The target is a bacterial corrinoid adenosyltransferase. Its site is one face of a helix, together with a neighbouring strand and loop.

Target sequence: MKKGLVHIYTGTGKGKTTASVGLAARALGQGQGFTVVYAHFMKRPELYGYHEIDSLKALGATVLGFTDGHPHFNKTLKPEDLRKQVADALVYLSGYCVTSAPDLLIMDEILICVRDGFLDEADLIRFIELKPQSTELILTGRGATRGLIEKADYVSEINKVKHPYDEGMASRKGIEF

Starting minibinder, 76 residues: MTFFEALAISINPGMQGRAAEAMKTLREGAERGDPEVLRAVEAVLADPEVTPVQKENLQLVYDRLREILEEALRRQ

The two are predicted to dock like this:
């Protein structure tokens, strides 16, 4: 790509992560050395079996994880430690971009890190501004801020219209997770 | 893992999912006020086999670790 753009997938509905994974699958399908990095936040794949991660690895994506989930679901994770983990991720990914300039970088659930106070908005904006020109950047999560939306080229809002959870249905392997 | 191992992982984009462990090792060294963390970065920066882009990456890591170390020492 000559110029990489910034996408935000936000909103309260199901589909934000799935959309980003679909974009990665399309990108990896073109071949020709196209590089994809998928960095996830707020997830514990080793405990919950996020099957899209297995698929992305099989397709040739680099998959990175820096956080031990969200304090709401991991009672041993202190908010201050999560802030450190997110900061570690930003430093590492900044250096990764300098060294490799991936064609596509997905930061899944990073917007929740900003919403919930684990990452300063200004630091994410600086990351966006300093990204390699050629890197397509995808940011996902609920609660995109006005400042981040203003920095994006695409903003897609996925909102819940109807969901079986509201009627007591449990999550199903391979579909919800 | 050693500081040198962590630094090698931090500048090598092909390393297997150990990036978080590497960054944590470096950060925790700085948090406990261990001056060897910055000395290790300085030694790797001086290594002629380290490429210019890897040095640029290392400078980002150095700046972060220095901030953490200075804060840790101020608290002592």
């Amino acid at each position: 790509m000559k110029k990489g753009l910034v996408h935000i997938y936000t909103g309260t509905g199901k589909g934000k992560t799935t959309a980003s994974v679909g974009l990665a699958a399309r990108a990896l399908g073109q071949g020709q050395g196209f590089t994809v990095v998928y960095a996830h936040f707020m997830k514990r794949p080793e405990l919950y079996g996020y099957h899209e991660i297995d698929s992305l690895k099989a397709l040739g994506a680099t998959v990175l994880g820096f956080t031990d989930g969200h304090p709401h679901f991991n009672k041993t994770l202190k908010p201050e430690d999560l802030r450190k983990q997110v900061a570690d991720a930003l430093v590492y990914l900044s250096g990764y971009c300098v060294t490799s300039a991936p064609d596509l970088l997905i930061m899944d659930e990073i917007l929740i890190c900003v919403r919930d106070g684990f990452l300063d908005e200004a630091d994410l904006i600086r990351f966006i501004e300093l990204k390699p020109q050629s890197t397509e950047l995808i940011l996902t999560g609920r609660g995109a801020t006005r400042g981040l939306i203003e920095k994006a080229d695409y903003v897609s809002e996925i909102n819940k219209v109807k969901h079986p959870y509201d009627e007591g249905m449990a999550s199903r392997k391979g579909i919800e997770f | 893992m050693t500081f040198f191992e962590a630094l090698a992982i931090s500048i090598n984009p092909g390393m297997q999912g150990r990036a978080a462990e590497a960054m944590k090792t470096l950060r925790e060294g700085a948090e406990r006020g261990d001056p060897e963390v910055l000395r290790a970065v300085e030694a790797v920066l001086a290594d002629p086999e380290v490429t210019p882009v890897q040095k640029e990456n290392l400078q980002l890591v150095y700046d972060r670790l220095r901030e953490i170390l200075e804060e840790a020492l101020r608290r002592q």

The site runs from the target's charged Lys84 and Asp88, past Val91 and Tyr92, to Val98 and Thr99, with Phe66 alongside. The binder faces it mainly with helices 2 and 4. All structures and binding outcomes here are computed, not measured.

## Design 1

The binder takes two replacements, glutamine 16 to alanine and asparagine 57 to methionine, and predicted binding is stronger. On helix 4, Asn57 hydrogen bonds to the target's Thr99 and Gly95 backbone; Met57 trades those bonds for packing against Tyr92, Gly95 and Thr99. In a binder loop, Ala16 now grazes the target, and the binder's Val53 gains contact with target Val98. Added nonpolar contact may explain the gain, though neither replacement is isolated. Both carry forward.

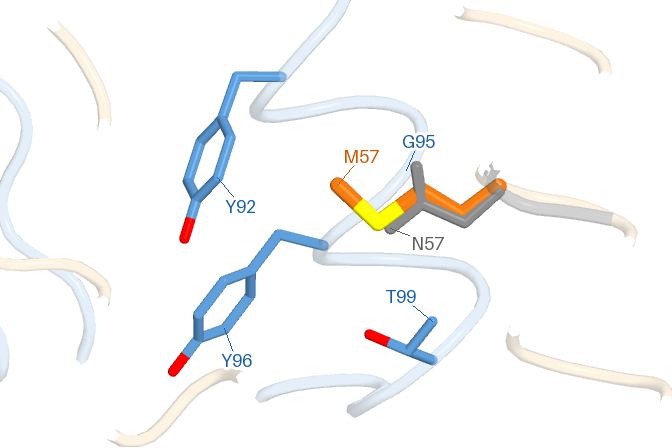
Asparagine 57 to methionine, with the old side chain gray, the new one orange, and target Tyr92, Gly95, Tyr96 and Thr99 blue. The close-ups each come from a single predicted structure, whose polar contacts are dashed; the discussion ignores those that don't recur across predictions.

## Design 2

With valine 53 to aspartate, predicted affinity rises. Either side chain at this helix 4 position rests on the target's Val98 and Thr99, so the contacts do not explain the difference. Asp53 joins the running best.

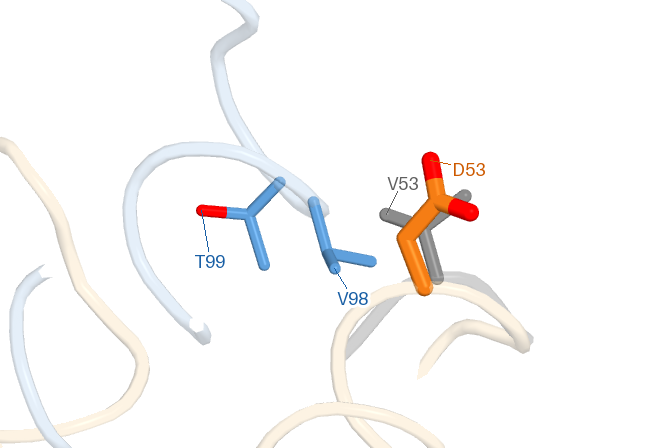
Valine 53 to aspartate, beside target Val98 and Thr99.

## Design 3

Changing methionine 23 to lysine makes predicted binding much weaker. Met23, on helix 2, lies against the target's Asp88, Val91 and Tyr92, whereas the variant has no reliable placement. Burying a charge beside valine and tyrosine probably costs more than pairing with Asp88 could repay. Met23 stays.

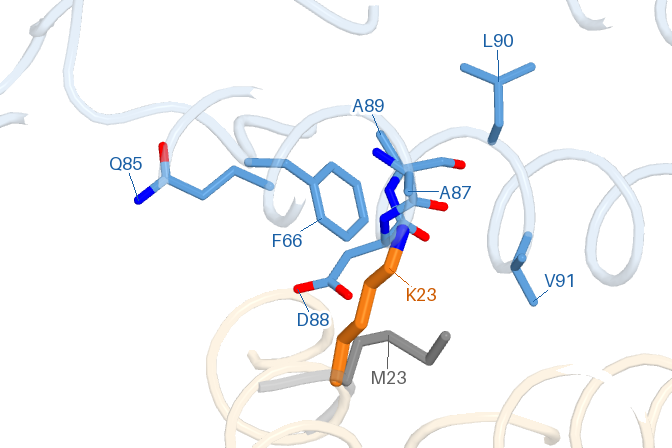
Methionine 23 to lysine, overlaid on the earlier pose near target Phe66, Asp88 and Val91.

## Design 4

Methionine 57 to glutamine gives weaker predicted binding. Gln57 still meets the target's Gly95 and Thr99 but loses Tyr92. A polar amide seems a poorer partner for that aromatic ring than methionine's flexible, nonpolar tip, and Met57 is retained.

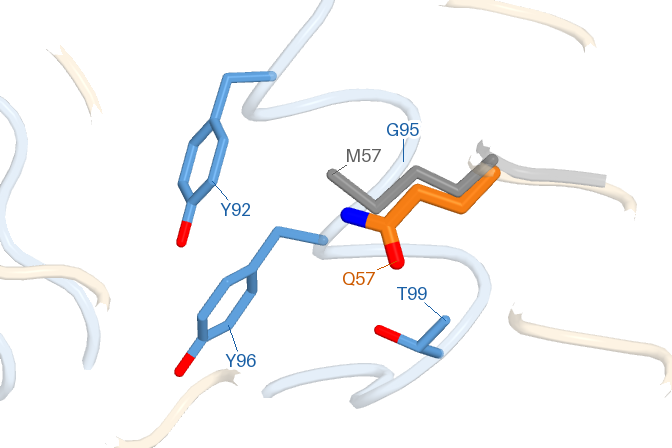
Methionine 57 to glutamine, with target Tyr92, Gly95, Tyr96 and Thr99.

## Design 5

Asparagine 12 to leucine comes with arginine 27 to aspartate, and predicted affinity falls sharply. The binder's loop residue Asn12 has no lasting target contact, while Arg27 on helix 2 forms a salt bridge with target Asp88. No dependable complex emerges for the variant. Repulsion between Asp27 and Asp88 is plausible, but Leu12 may contribute. Both are dropped.

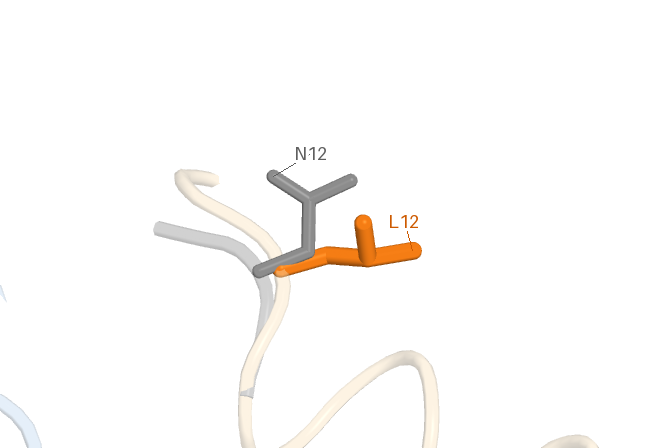
Asparagine 12 to leucine, overlaid on the earlier pose, with no target residue near enough to draw.

## Design 6

After alanine 20 to leucine and methionine 57 to leucine, predicted binding is far weaker. In the running best, Ala20 on helix 2 sits against target Phe66 and Met57 reaches target Tyr92; the variant's position is uncertain. Leu20 could crowd Phe66, or branched Leu57 could fit poorly where methionine bends into place. Neither is kept.

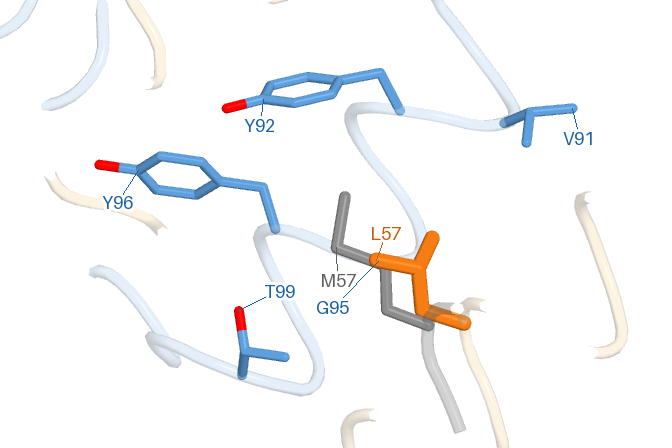
Methionine 57 to leucine, among target Val91, Tyr92, Gly95, Tyr96 and Thr99.

## Design 7

The replacement is arginine 27 to tyrosine, and predicted affinity falls steeply. Arg27 lies along the target's Lys84 and Asp88, pairing with the latter's charge. Tyr27 instead meets target Tyr92, with the binder in a different pose. This suggests that the salt bridge helps position helix 2. Arg27 remains.

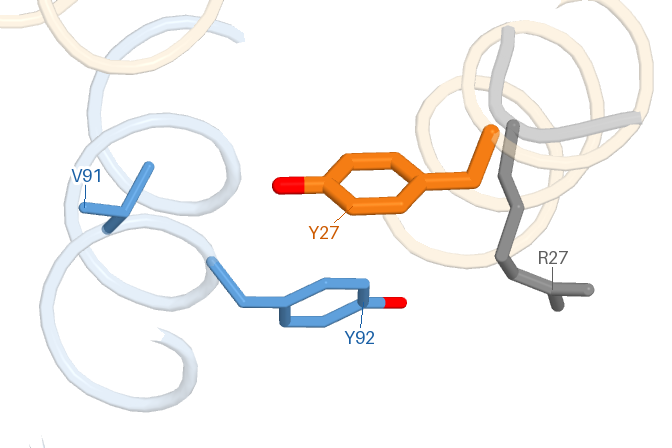
Arginine 27 to tyrosine, with the old binder overlaid on the new pose beside target Val91 and Tyr92.

## Design 8

Together, glutamate 31 to leucine and glutamine 54 to glutamate make predicted binding much weaker. Glu31 on helix 2 forms a salt bridge with target Lys84, while Gln54 on helix 4 only brushes target Thr99. The variant cannot be placed reliably. Leucine's inability to pair with lysine is a likely cause, though this design alone cannot separate the replacements. Both are discarded.

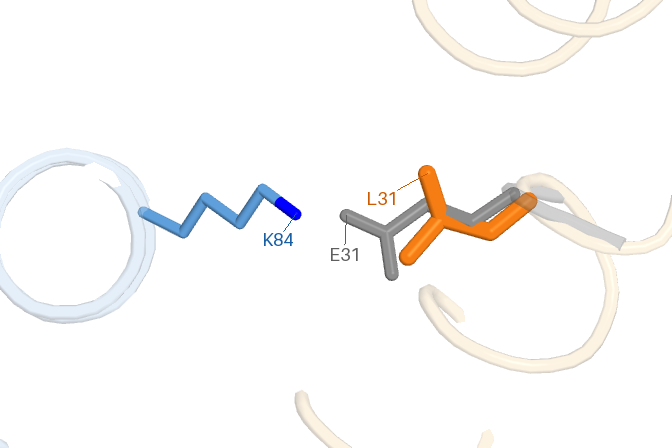
Glutamate 31 to leucine, overlaid on the earlier pose next to target Lys84.

## Design 9

Serine 10 to leucine comes with arginine 64 to tyrosine, and predicted affinity rises. On helix 1, Ser10 hardly reaches target Tyr92, but Leu10 settles against it. On helix 4, Arg64 has a salt bridge to target Asp88 and a hydrogen bond to the Lys84 backbone. Tyr64 gives these up, keeps the packing on the target's Ala87, Asp88 and Val91, and hydrogen bonds to both the side chain and backbone of Asp88. Either replacement may help by covering nonpolar surface, and both enter the running best.

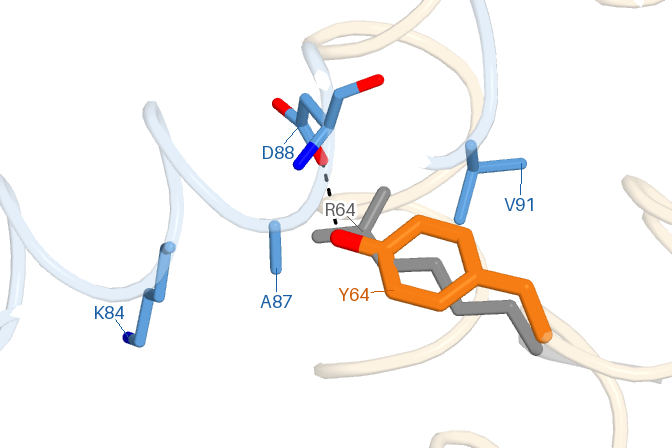
Arginine 64 to tyrosine, with target Lys84, Ala87, Asp88 and Val91.

## Design 10

Aspartate 53 to glutamine leaves predicted binding about the same. Gln53 keeps the contacts with target Val98 and Thr99, so a negative charge appears unnecessary here. The running best keeps Asp53.

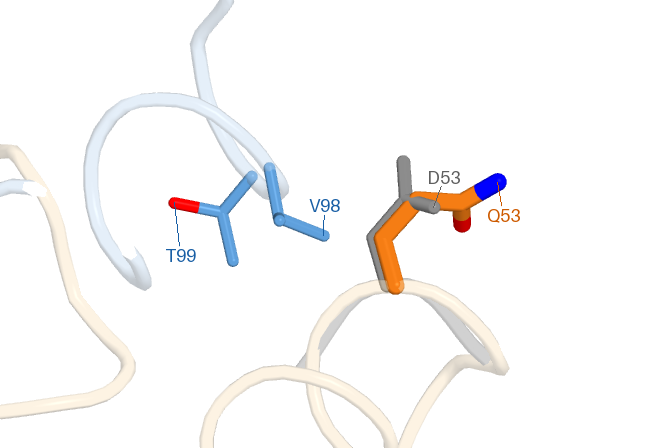
Aspartate 53 to glutamine, beside target Val98 and Thr99.

## Design 11

With leucine 60 to glutamate, predicted affinity falls a long way. Leu60 on helix 4 rests against target Ser94, and the variant yields no trustworthy pose. A carboxylate here would probably have to shed water without finding a compensating charge. Leu60 stays.

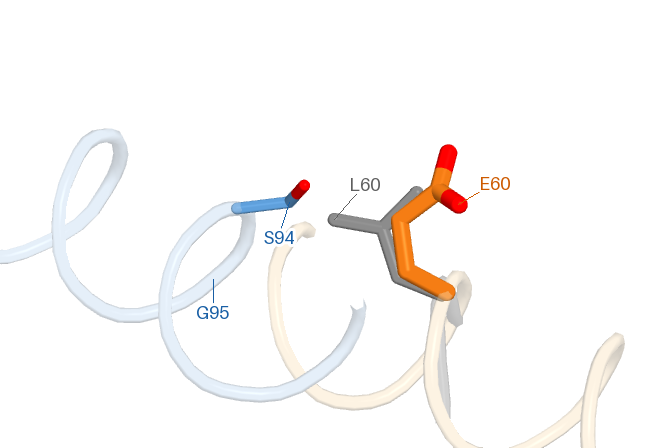
Leucine 60 to glutamate, overlaid on the earlier pose by target Ser94 and Gly95.

## Design 12

Alanine 19 to aspartate and methionine 23 to tyrosine give far weaker predicted binding. On helix 2, Ala19 nestles against target Phe66 and Tyr92, and Met23 covers target Asp88, Val91 and Tyr92. The variant's binding mode is unresolved. A charge beside aromatic rings, a rigid ring in methionine's space, or both could be responsible. Neither carries forward.

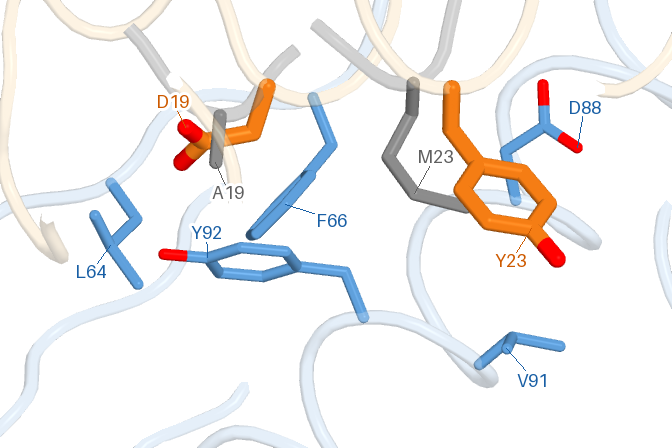
Methionine 23 to tyrosine and alanine 19 to aspartate, with target Leu64, Phe66, Asp88, Val91 and Tyr92.

## Design 13

When methionine 23 to histidine is paired with aspartate 53 to leucine, predicted affinity falls sharply. No reliable pose shows what replaces Met23's packing around target Val91 or Asp53's on target Val98 and Thr99. Histidine is the likelier cause, given position 23's sensitivity to lysine and position 53's tolerance so far, but it is not isolated. The running best stands.

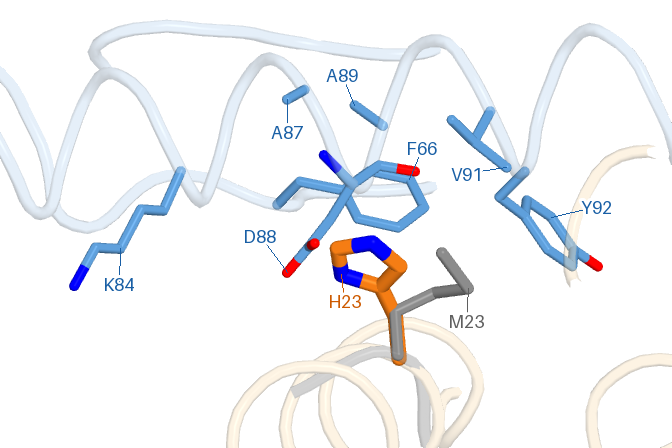
Methionine 23 to histidine, overlaid on the earlier pose near target Phe66, Asp88, Val91 and Tyr92.

## Design 14

With aspartate 53 to serine and glutamate 56 to glycine, predicted affinity is essentially unchanged. Ser53 preserves the contacts with target Val98 and Thr99. Further along helix 4, Glu56 leans on Val98, whereas Gly56 only skims it, suggesting that this contact adds little. Neither replacement is adopted.

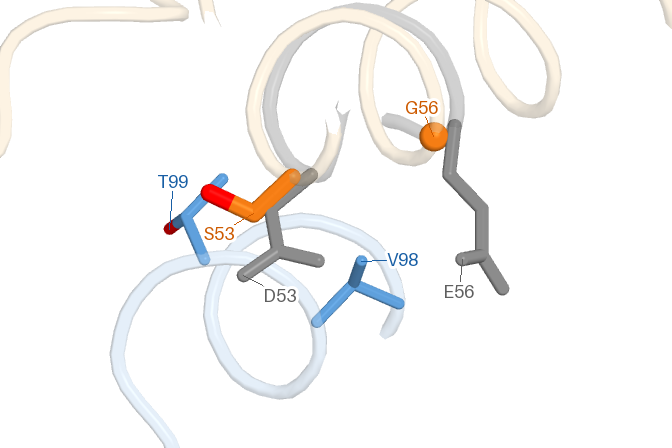
Aspartate 53 to serine and glutamate 56 to glycine, beside target Val98 and Thr99.

## Design 15

Glutamate 31 to aspartate and aspartate 53 to serine leave predicted binding roughly level. The shorter Asp31 loses packing against target Lys84 but keeps the salt bridge, and the binder's Arg27 no longer has its positive charge close to that lysine. Ser53 again meets target Val98 and Thr99. At position 31, charge seems to matter more than length. The running best is unchanged.

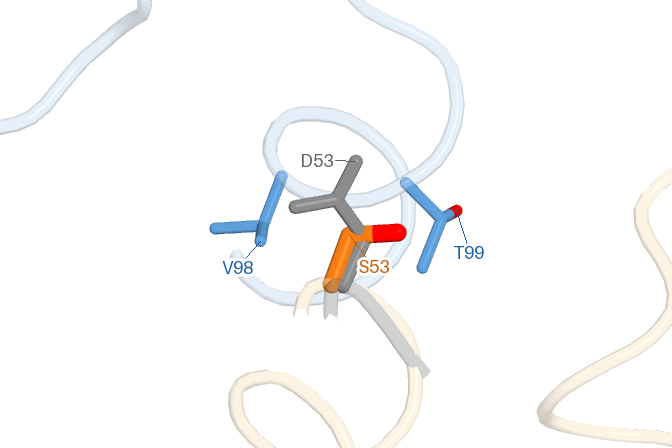
Aspartate 53 to serine, with target Val98 and Thr99.

## Design 16

Following proline 13 to valine and arginine 27 to glutamate, predicted binding is much weaker. The binder's Pro13 lightly touches target Tyr96, Thr99 and Ser100, and Arg27 pairs with target Asp88. The variant finds no convincing placement. Glu27 may repel Asp88, although losing proline could also loosen its loop. Both are set aside.

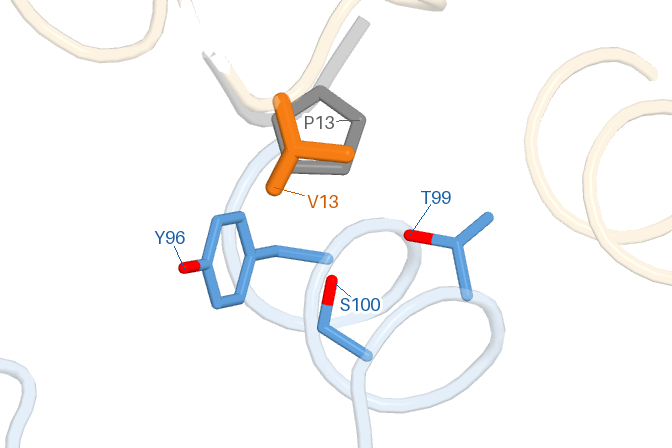
Proline 13 to valine, overlaid on the earlier pose near target Tyr96, Thr99 and Ser100.

## Design 17

Glutamine 54 to glutamate alone leaves predicted affinity about where it is. Both side chains merely graze target Thr99, and Gln54 stays. This points to Leu31 as the problem in design 8, with the caveat that the running best now also has Leu10 and Tyr64.

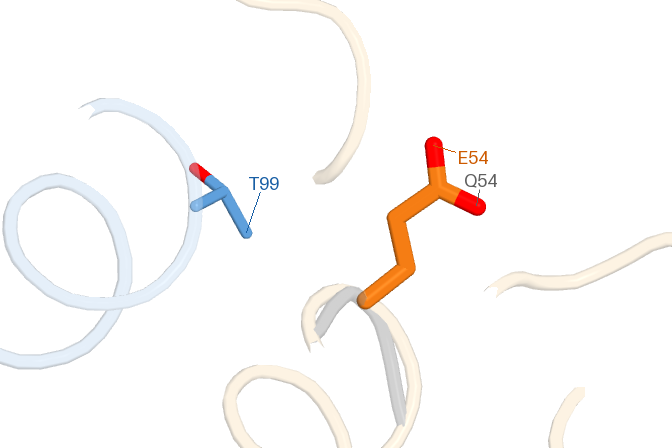
Glutamine 54 to glutamate, next to target Thr99.

## The overall best

Design 9 is the best overall, with a confidently modelled interface and far stronger predicted binding than the start. It carries serine 10 to leucine, glutamine 16 to alanine, valine 53 to aspartate, asparagine 57 to methionine and arginine 64 to tyrosine.

Final sequence: MTFFEALAILINPGMAGRAAEAMKTLREGAERGDPEVLRAVEAVLADPEVTPDQKEMLQLVYDYLREILEEALRRQ

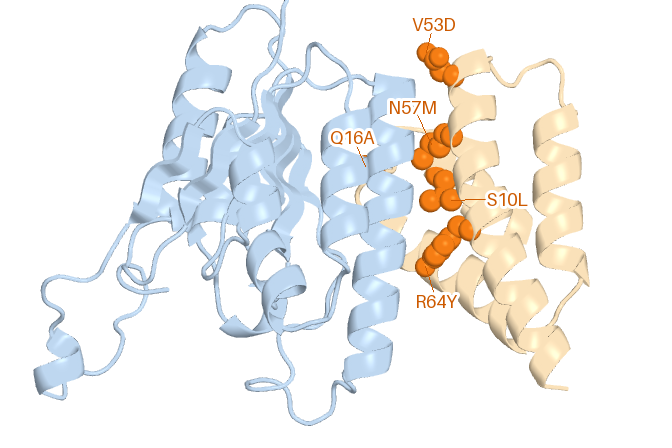
The final complex, with the target pale blue, the binder pale orange and side chains that differ from the start as orange spheres.

## What this target wants

The predictions favor a nonpolar centre on the binder: Met23 over the target's Val91 and Tyr92, Met57 reaching Tyr92, and Leu60 against Ser94. They also favor Leu10 on target Tyr92, Tyr64 on target Asp88 and Val91, and small Ala19 and Ala20 against target Phe66, though that evidence comes only from paired replacements.

At the charged end, they favor binder Arg27 opposite target Asp88 and an acid at position 31 opposite target Lys84. The other end is more forgiving: binder position 53 does similarly with polar aspartate, glutamine or serine, and positions 54 and 56 tolerate the changes tried.

The predictions argue against lysine at 23 or glutamate at 60, which put charge into the centre, and against a polar amide at 57 or breaking either salt bridge. Less certainly, they also discourage rings at 23.